Researcher: The target is the exodeoxyribonuclease VII small subunit from Sulfurimonas.

Target sequence: MAKEKEGFTEETIDFESKLQNAKKILDTLMNPEITLSDSVKAYEQGMKELTQAQKILEEAEIKITQIKGE

Starting minibinder sequence: SAERGRDELLALRYIIALLLMARNKRLSLEERRRRVRPDLEKAILYALLAGSEELLESAKRVVREDYNFSDEEIEEAVAIARRRRAEAAQ

The predicted pose of the binder on its target:
Amino acid sequence: MAKEKEGFTEETIDFESKLQNAKKILDTLMNPEITLSDSVKAYEQGMKELTQAQKILEEAEIKITQIKGE
Amino acid sequence: SAERGRDELLALRYIIALLLMARNKRLSLEERRRRVRPDLEKAILYALLAGSEELLESAKRVVREDYNFSDEEIEEAVAIARRRRAEAAQ
């Protein structure tokens, strides 16, 4: 299915969504009753969210560099 | 700003790393406290650079509750991070 138009506004919302997901995972990890196994699972998911957010920033930096290069 | 987003991302990475180490019961509390000092300082630094009081308080709460840091130890780490923030701003 074709999706909505791509744009910088959508990338900013996507980045903020990834950050919010990581913050929710942080709250889960702060639960003192969490087991080690659940902690590792939550850590892995949190790192995935942050890695995806990092990619959004890196792609935005590349686009800004290309615009300035003109 | 992309710089602010990067600082927030880094703060989150270090805070999450603090939480994972806190759960590593194979290490003594003393060993865990010693190992996380540099990561705590970075979590605070990037929270300050991002201007995020939420992340700053999260880092403090983690080490207070899961590592038994005293208020004095936390303020010491904050002071170190503030000096590094000042150096980064030139």

Modeller: All structures and outcomes here are computed predictions, and none is a measurement.

Researcher: What does L19M/V62L do, in the binder's first and third helices?

Modeller: The starting design cannot be placed reliably on the target, so neither old residue has known partners. The pair is predicted to weaken binding. The placement stays uncertain, leaving no contacts to explain why.

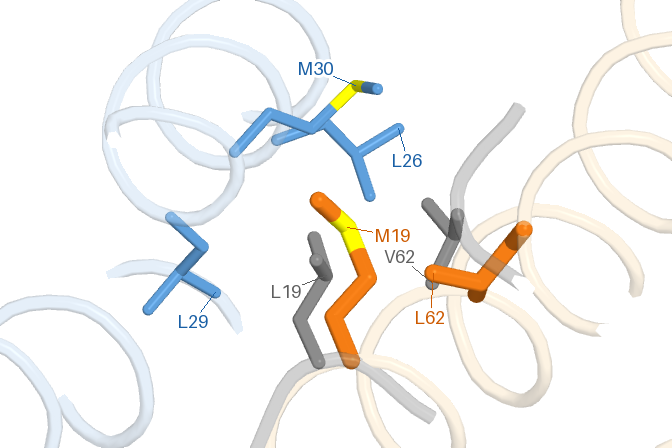
L19M/V62L near target L26, L29 and M30, with old side chains gray, new ones orange and target residues blue. The close-ups each come from a single predicted structure, whose polar contacts are dashed; some don't hold up in repeat predictions, and the text doesn't count them.

Researcher: And R13K, in the first helix?

Modeller: Binder R13 has no dependable contacts either. Predicted affinity is about the same. Lysine keeps the positive charge, and the binding position remains unresolved.

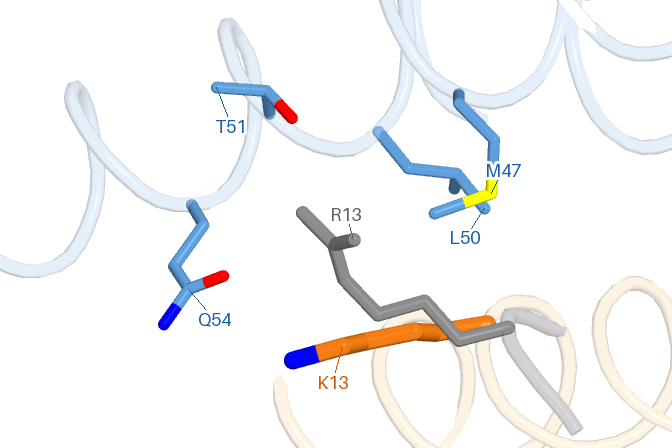
R13K with target M47, L50, T51 and Q54.

Researcher: What about L9V, one turn earlier?

Modeller: Binder L9 likewise has no established partners. The substitution is predicted to strengthen binding. The binder now takes a defined position, with V9 against target F15 and L50. The shorter side chain may fit this hydrophobic patch better and let the helix settle. This becomes the parent sequence.

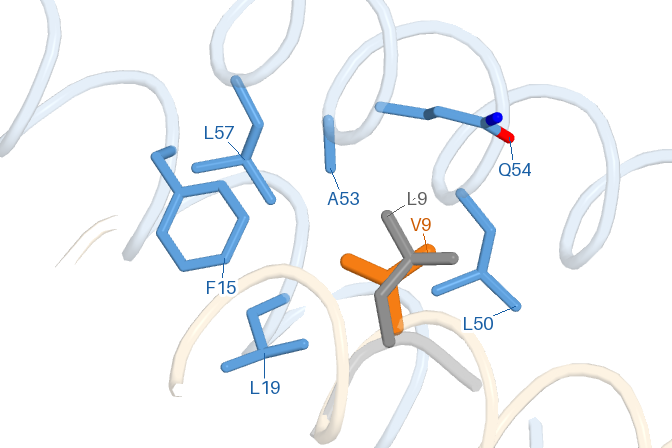
L9V with target F15, L19, L50 and nearby residues.

Researcher: How does I15E/V62L fare?

Modeller: Binder I15 rests on target L26, and binder V62 grazes target M30. The predicted effect is negative, and the placement becomes uncertain again. A charge against leucine is a plausible cause, but V62L also appeared in the earlier unfavorable pair, and neither substitution is isolated.

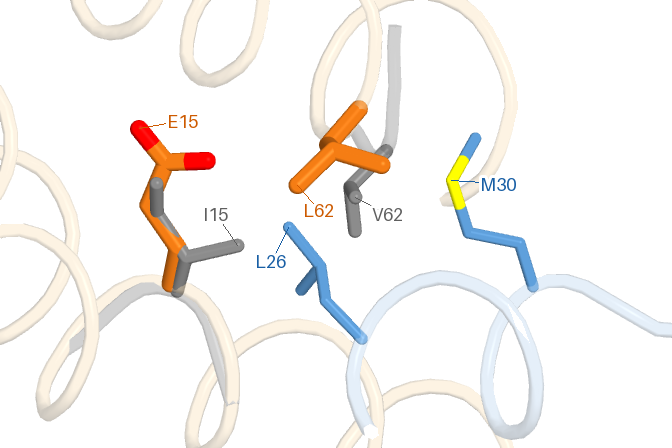
I15E/V62L with target L26 and M30.

Researcher: What happens with R23K?

Modeller: Binder R23, late in the first helix, hydrogen-bonds to the backbone of target L29 and N31 and touches target I34 and S39. Predicted affinity increases greatly. Lysine keeps the backbone bonds and the I34 contact, while losing S39. The contacts alone don't explain the gain, though a compact ammonium group may suit the backbone oxygens at this helix end better than arginine's broad tip. R23K joins the parent sequence.

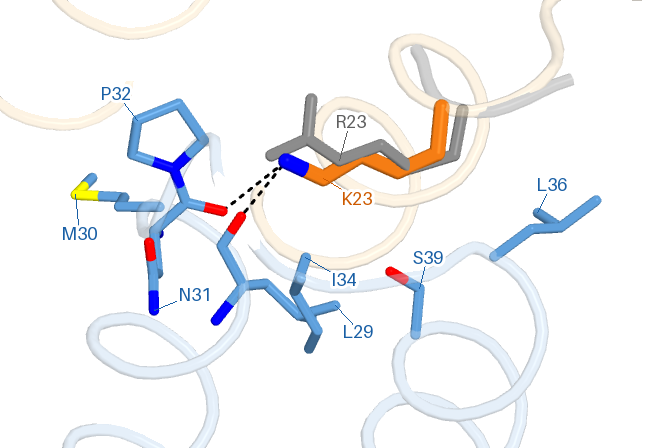
R23K with target L29, N31, I34, S39 and their neighbors.

Researcher: And L19K/K23R?

Modeller: Binder L19 sits against target L26, L29 and M30, while binder K23 makes those backbone bonds. The pair is predicted to weaken binding sharply, and no reliable arrangement remains. It reverses the previous gain and puts a charge into a hydrophobic patch, so both substitutions may contribute.

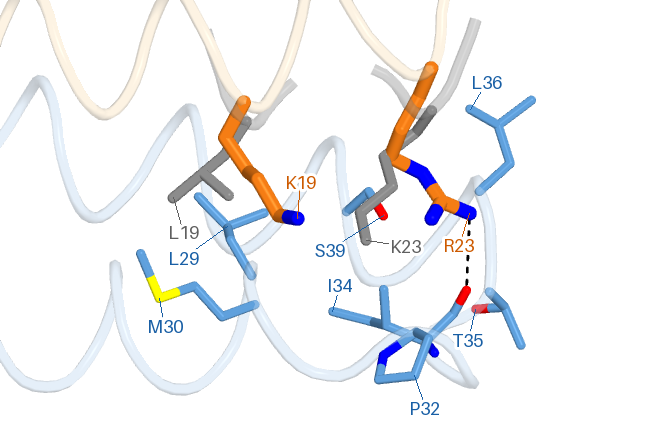
L19K/K23R with target L29, M30, I34 and nearby residues.

Researcher: What about L12M/K23Y?

Modeller: Binder L12 contacts target L19, K23 and L50, and binder K23 holds the backbone of target L29 and N31. The predicted effect is strongly negative, with the placement lost. Tyrosine probably cannot reproduce lysine's bonds, but methionine's share cannot be separated out.

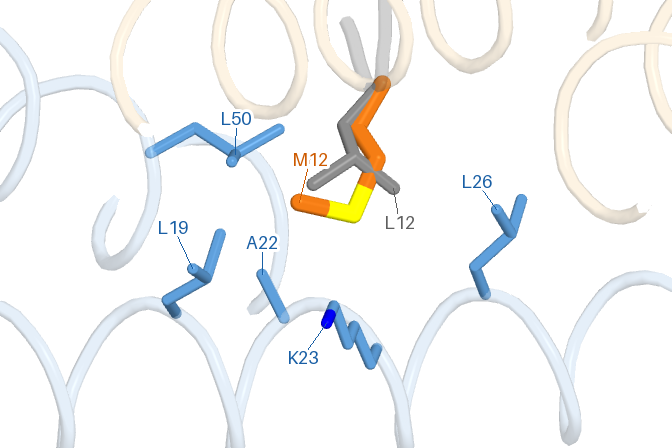
L12M with target L19, A22, K23, L26 and L50.

Researcher: What does D66M do, in the third helix?

Modeller: Binder D66 has no consistent partner on the target. Predicted affinity increases. M66 reaches target M30, although binder I16 loses contact with target L29. A flexible nonpolar side chain likely covers that methionine better than a short charged one. The parent sequence gains D66M.

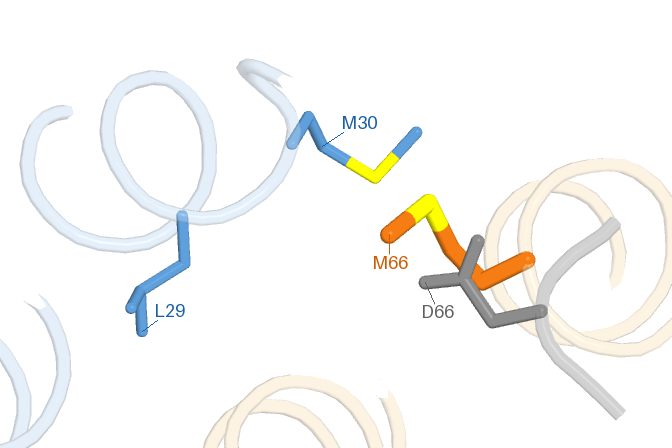
D66M with target L29 and M30.

Researcher: And L12R?

Modeller: Binder L12 lies among target L19, K23 and L50. This is predicted to weaken binding greatly, and the model can no longer position the binder. Arginine probably pays for burying its charge between leucines, close to the target's positive K23.

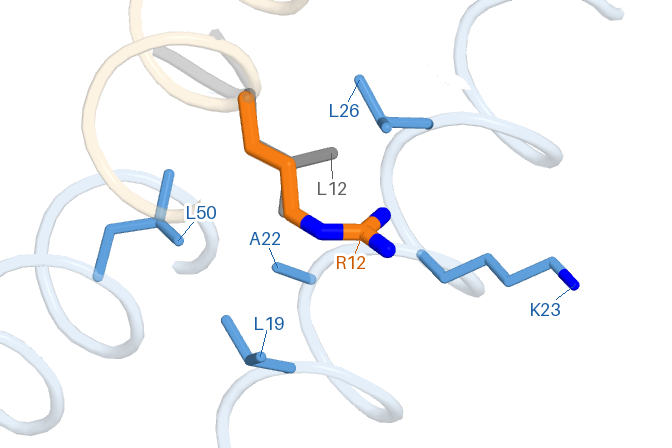
L12R with target L19, K23, L50 and their neighbors.

Researcher: How about L19R?

Modeller: Binder L19 covers target L26, L29 and M30. Predicted affinity decreases steeply, and the arrangement becomes undefined. Those nonpolar side chains likely offer nothing to repay the cost of stripping water from arginine.

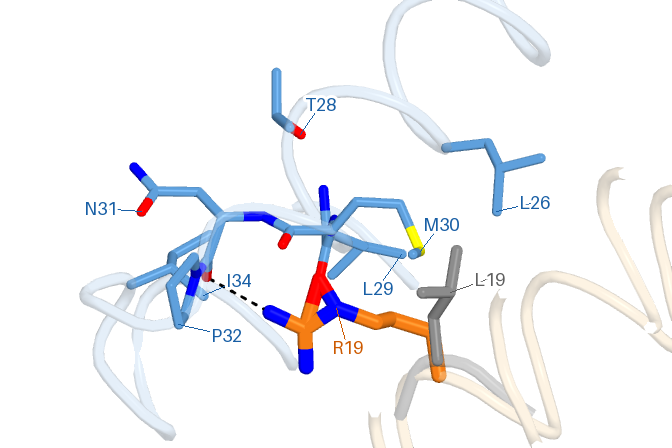
L19R with target L26, L29, M30 and nearby residues.

Researcher: What comes of I16L/L20I?

Modeller: On adjacent turns of the first helix, binder I16 touches target Y43 and M47, and binder L20 touches target V40 and Y43. The predicted effect is positive. Those contacts remain, while L16 adds target L26 and G46 and I20 adds target S39. Moving the branch points probably improves the fit without changing size, though neither substitution can be credited alone. Both enter the parent sequence.

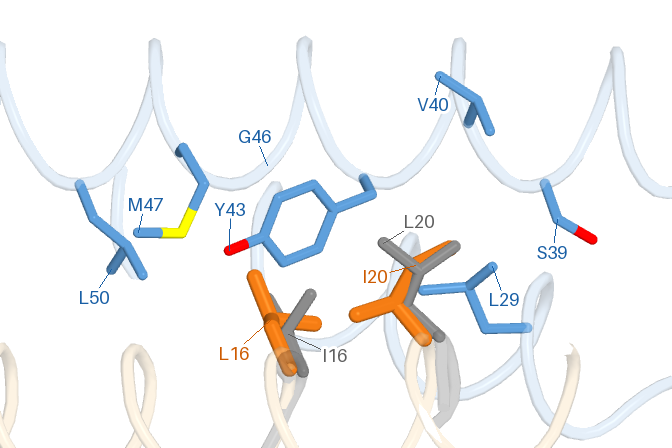
I16L/L20I with target S39, V40, Y43, G46, M47 and their neighbors.

Researcher: And G5V, near the start of that helix?

Modeller: Binder G5 only brushes target F15 and L57. Predicted affinity decreases greatly. Yet V5 sits against both, binder L12 gains target L26, and binder E8 trades contact with target L19 for a salt bridge to target K23. These contacts don't account for the loss; valine's bulk may push the helix into a poorer position.

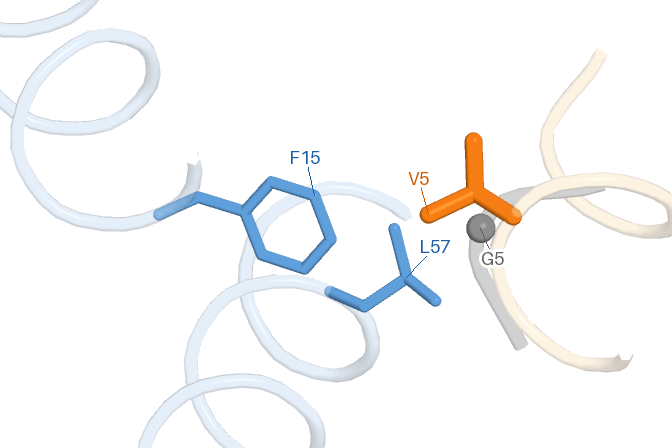
G5V with target F15 and L57.

Researcher: What about I20V?

Modeller: Binder I20 touches target S39, V40 and Y43. The substitution is predicted to weaken binding. Valine retains only Y43, and binder K23 loses its side-chain packing with target L29. Being one carbon shorter, valine probably underfills the site.

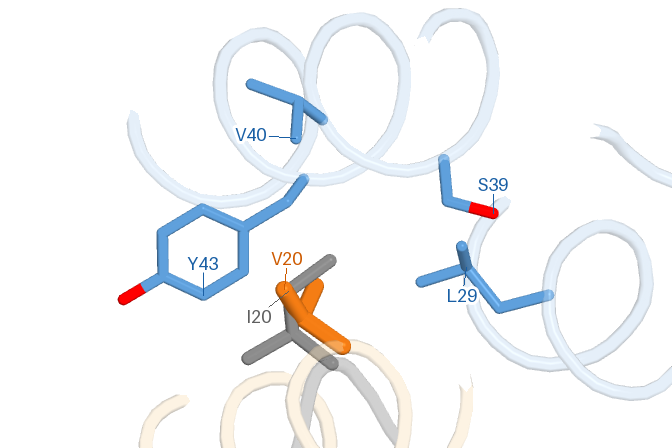
I20V with target L29, S39, V40 and Y43.

Researcher: And E65N, in the third helix?

Modeller: Binder E65 leans against target M30. The predicted effect is neutral. Asparagine keeps that contact, and binder R61 loses its salt bridge to target D27, suggesting that neither the bridge nor the charge at 65 is decisive.

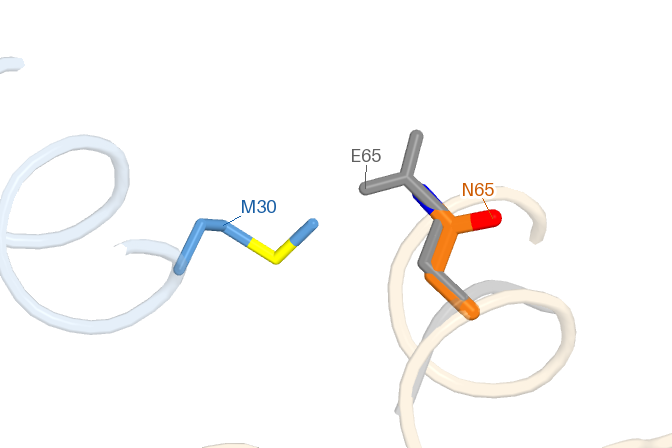
E65N with target M30.

Researcher: What does E65Y do?

Modeller: The parent sequence still has E65 against target M30. Predicted affinity hardly changes. Tyrosine also touches M30, binder L12 gains target L26, and the same salt bridge disappears. This position seems tolerant of both size and chemistry.

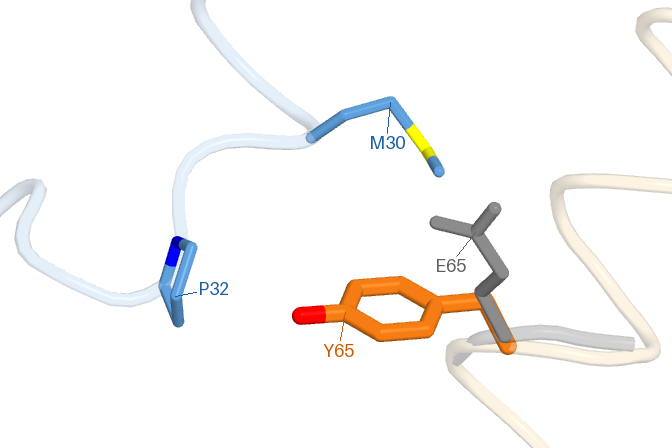
E65Y with target M30 and P32.

Researcher: How does L19W fare?

Modeller: Binder L19 nestles against target L26, L29 and M30. The predicted effect is negative. Tryptophan hydrogen-bonds to the backbone of target L29 and touches target L29, S39 and Y43, but gives up L26 and M30. Binder R13, L16 and I20 also lose target M47, G46 and S39, respectively. The ring is probably too large, disturbing the fit along the helix.

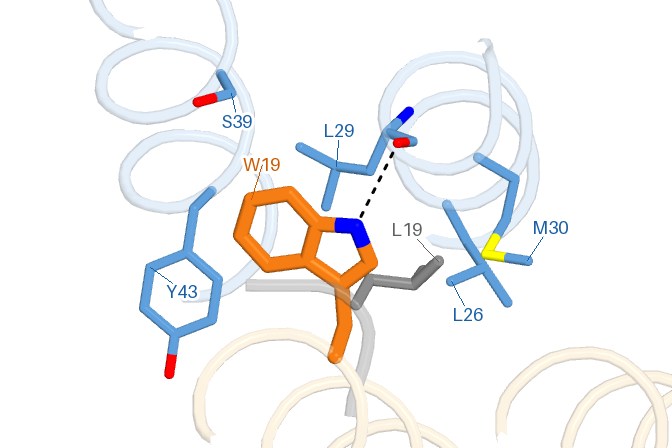
L19W with target L26, L29, M30, S39 and Y43.

Researcher: And A17F?

Modeller: Binder A17 only skims target Y43. Predicted binding is essentially unchanged. Phenylalanine makes the same glancing contact, so its extra bulk probably lies outside the interface.

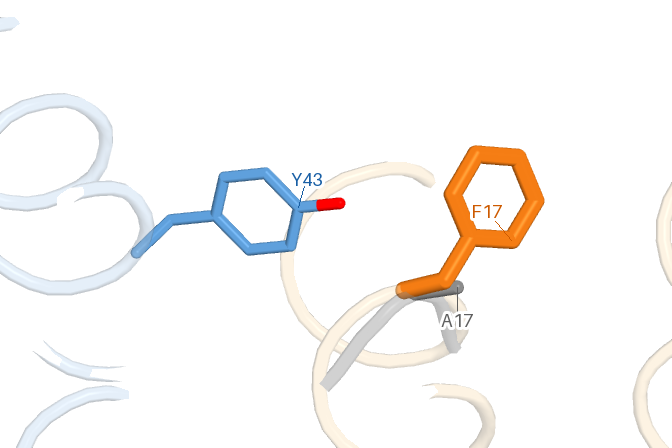
A17F with target Y43.

Researcher: What about E8Q?

Modeller: Binder E8, early in the first helix, rests against target L19. Predicted affinity stays about level. Glutamine keeps that contact with a similar shape, so the charge appears to matter little.

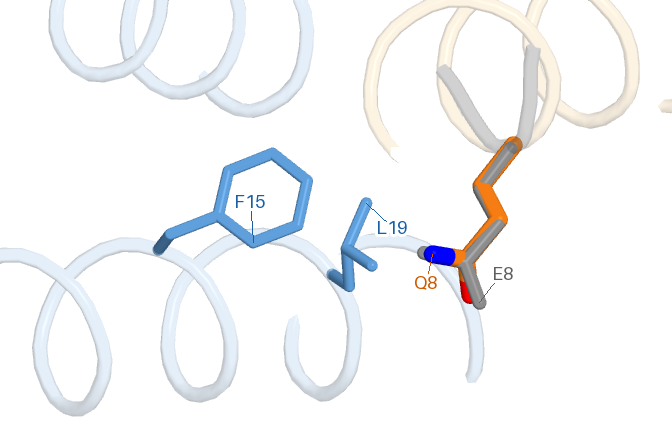
E8Q with target F15 and L19.

Researcher: And L19K alone?

Modeller: Binder L19 contacts target L26, L29 and M30. The substitution is predicted to weaken binding severely, leaving no trustworthy placement. Lysine is thus unfavorable here even without K23R, probably because, like arginine, it brings a charge into the hydrophobic patch.

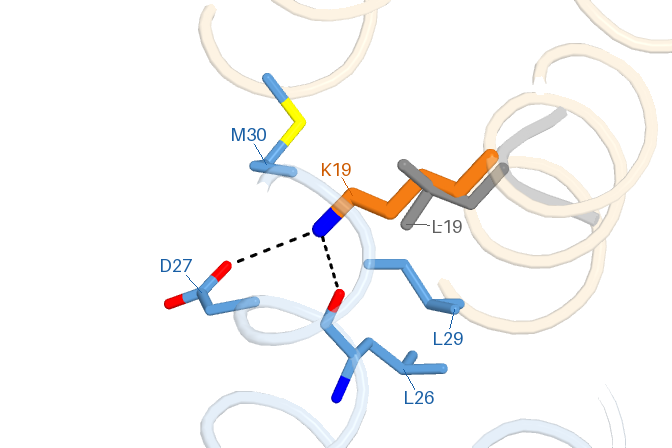
L19K with target L26, D27, L29 and M30.

Researcher: Which design is best overall?

Modeller: The one carrying L9V/I16L/L20I/R23K/D66M. Its interface is modelled with confidence, and its predicted binding is far stronger than that of the start.

Final sequence: SAERGRDEVLALRYILALLIMAKNKRLSLEERRRRVRPDLEKAILYALLAGSEELLESAKRVVREMYNFSDEEIEEAVAIARRRRAEAAQ

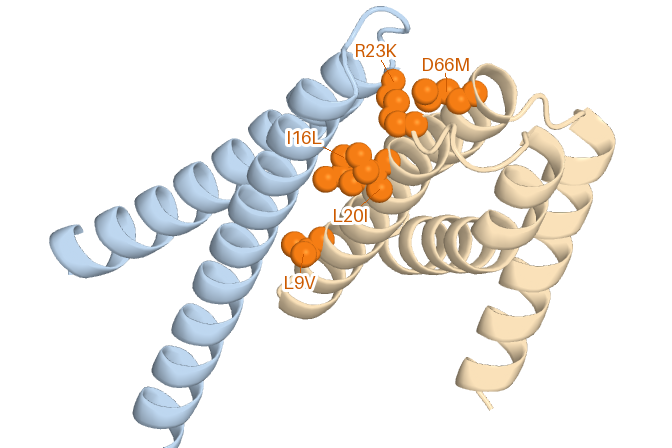
The final complex, with the target pale blue, the binder pale orange and side chains that differ from the start as orange spheres.

Researcher: What does this target want from a binder?

Modeller: The predictions favor a helix with a closely fitted aliphatic face. Binder V9 and L12 cover target F15, L19 and L50; binder I15, L16 and L19 gather around target L26; and binder L16 and I20 flank target Y43. At one end, lysine is favored over arginine at binder position 23, bonding to the backbone of target L29 and N31. At the other, glycine is favored over valine at binder position 5. The third helix surrounds target M30, with methionine preferred to aspartate at binder position 66.

Polar contacts complete the modelled interface: binder R13 bonds to target T51 and Q54, and binder R6, E54 and R61 pair with target E61, K23 and D27, respectively, though their individual value is not established. Binder positions 8, 17 and 65 tolerate the substitutions tried.

The predictions argue against positive charge at binder positions 12 and 19, a bulky ring at 19, and shortening the side chain at 20 to valine. They favor matching each side chain's size and shape to its site over simply adding contacts.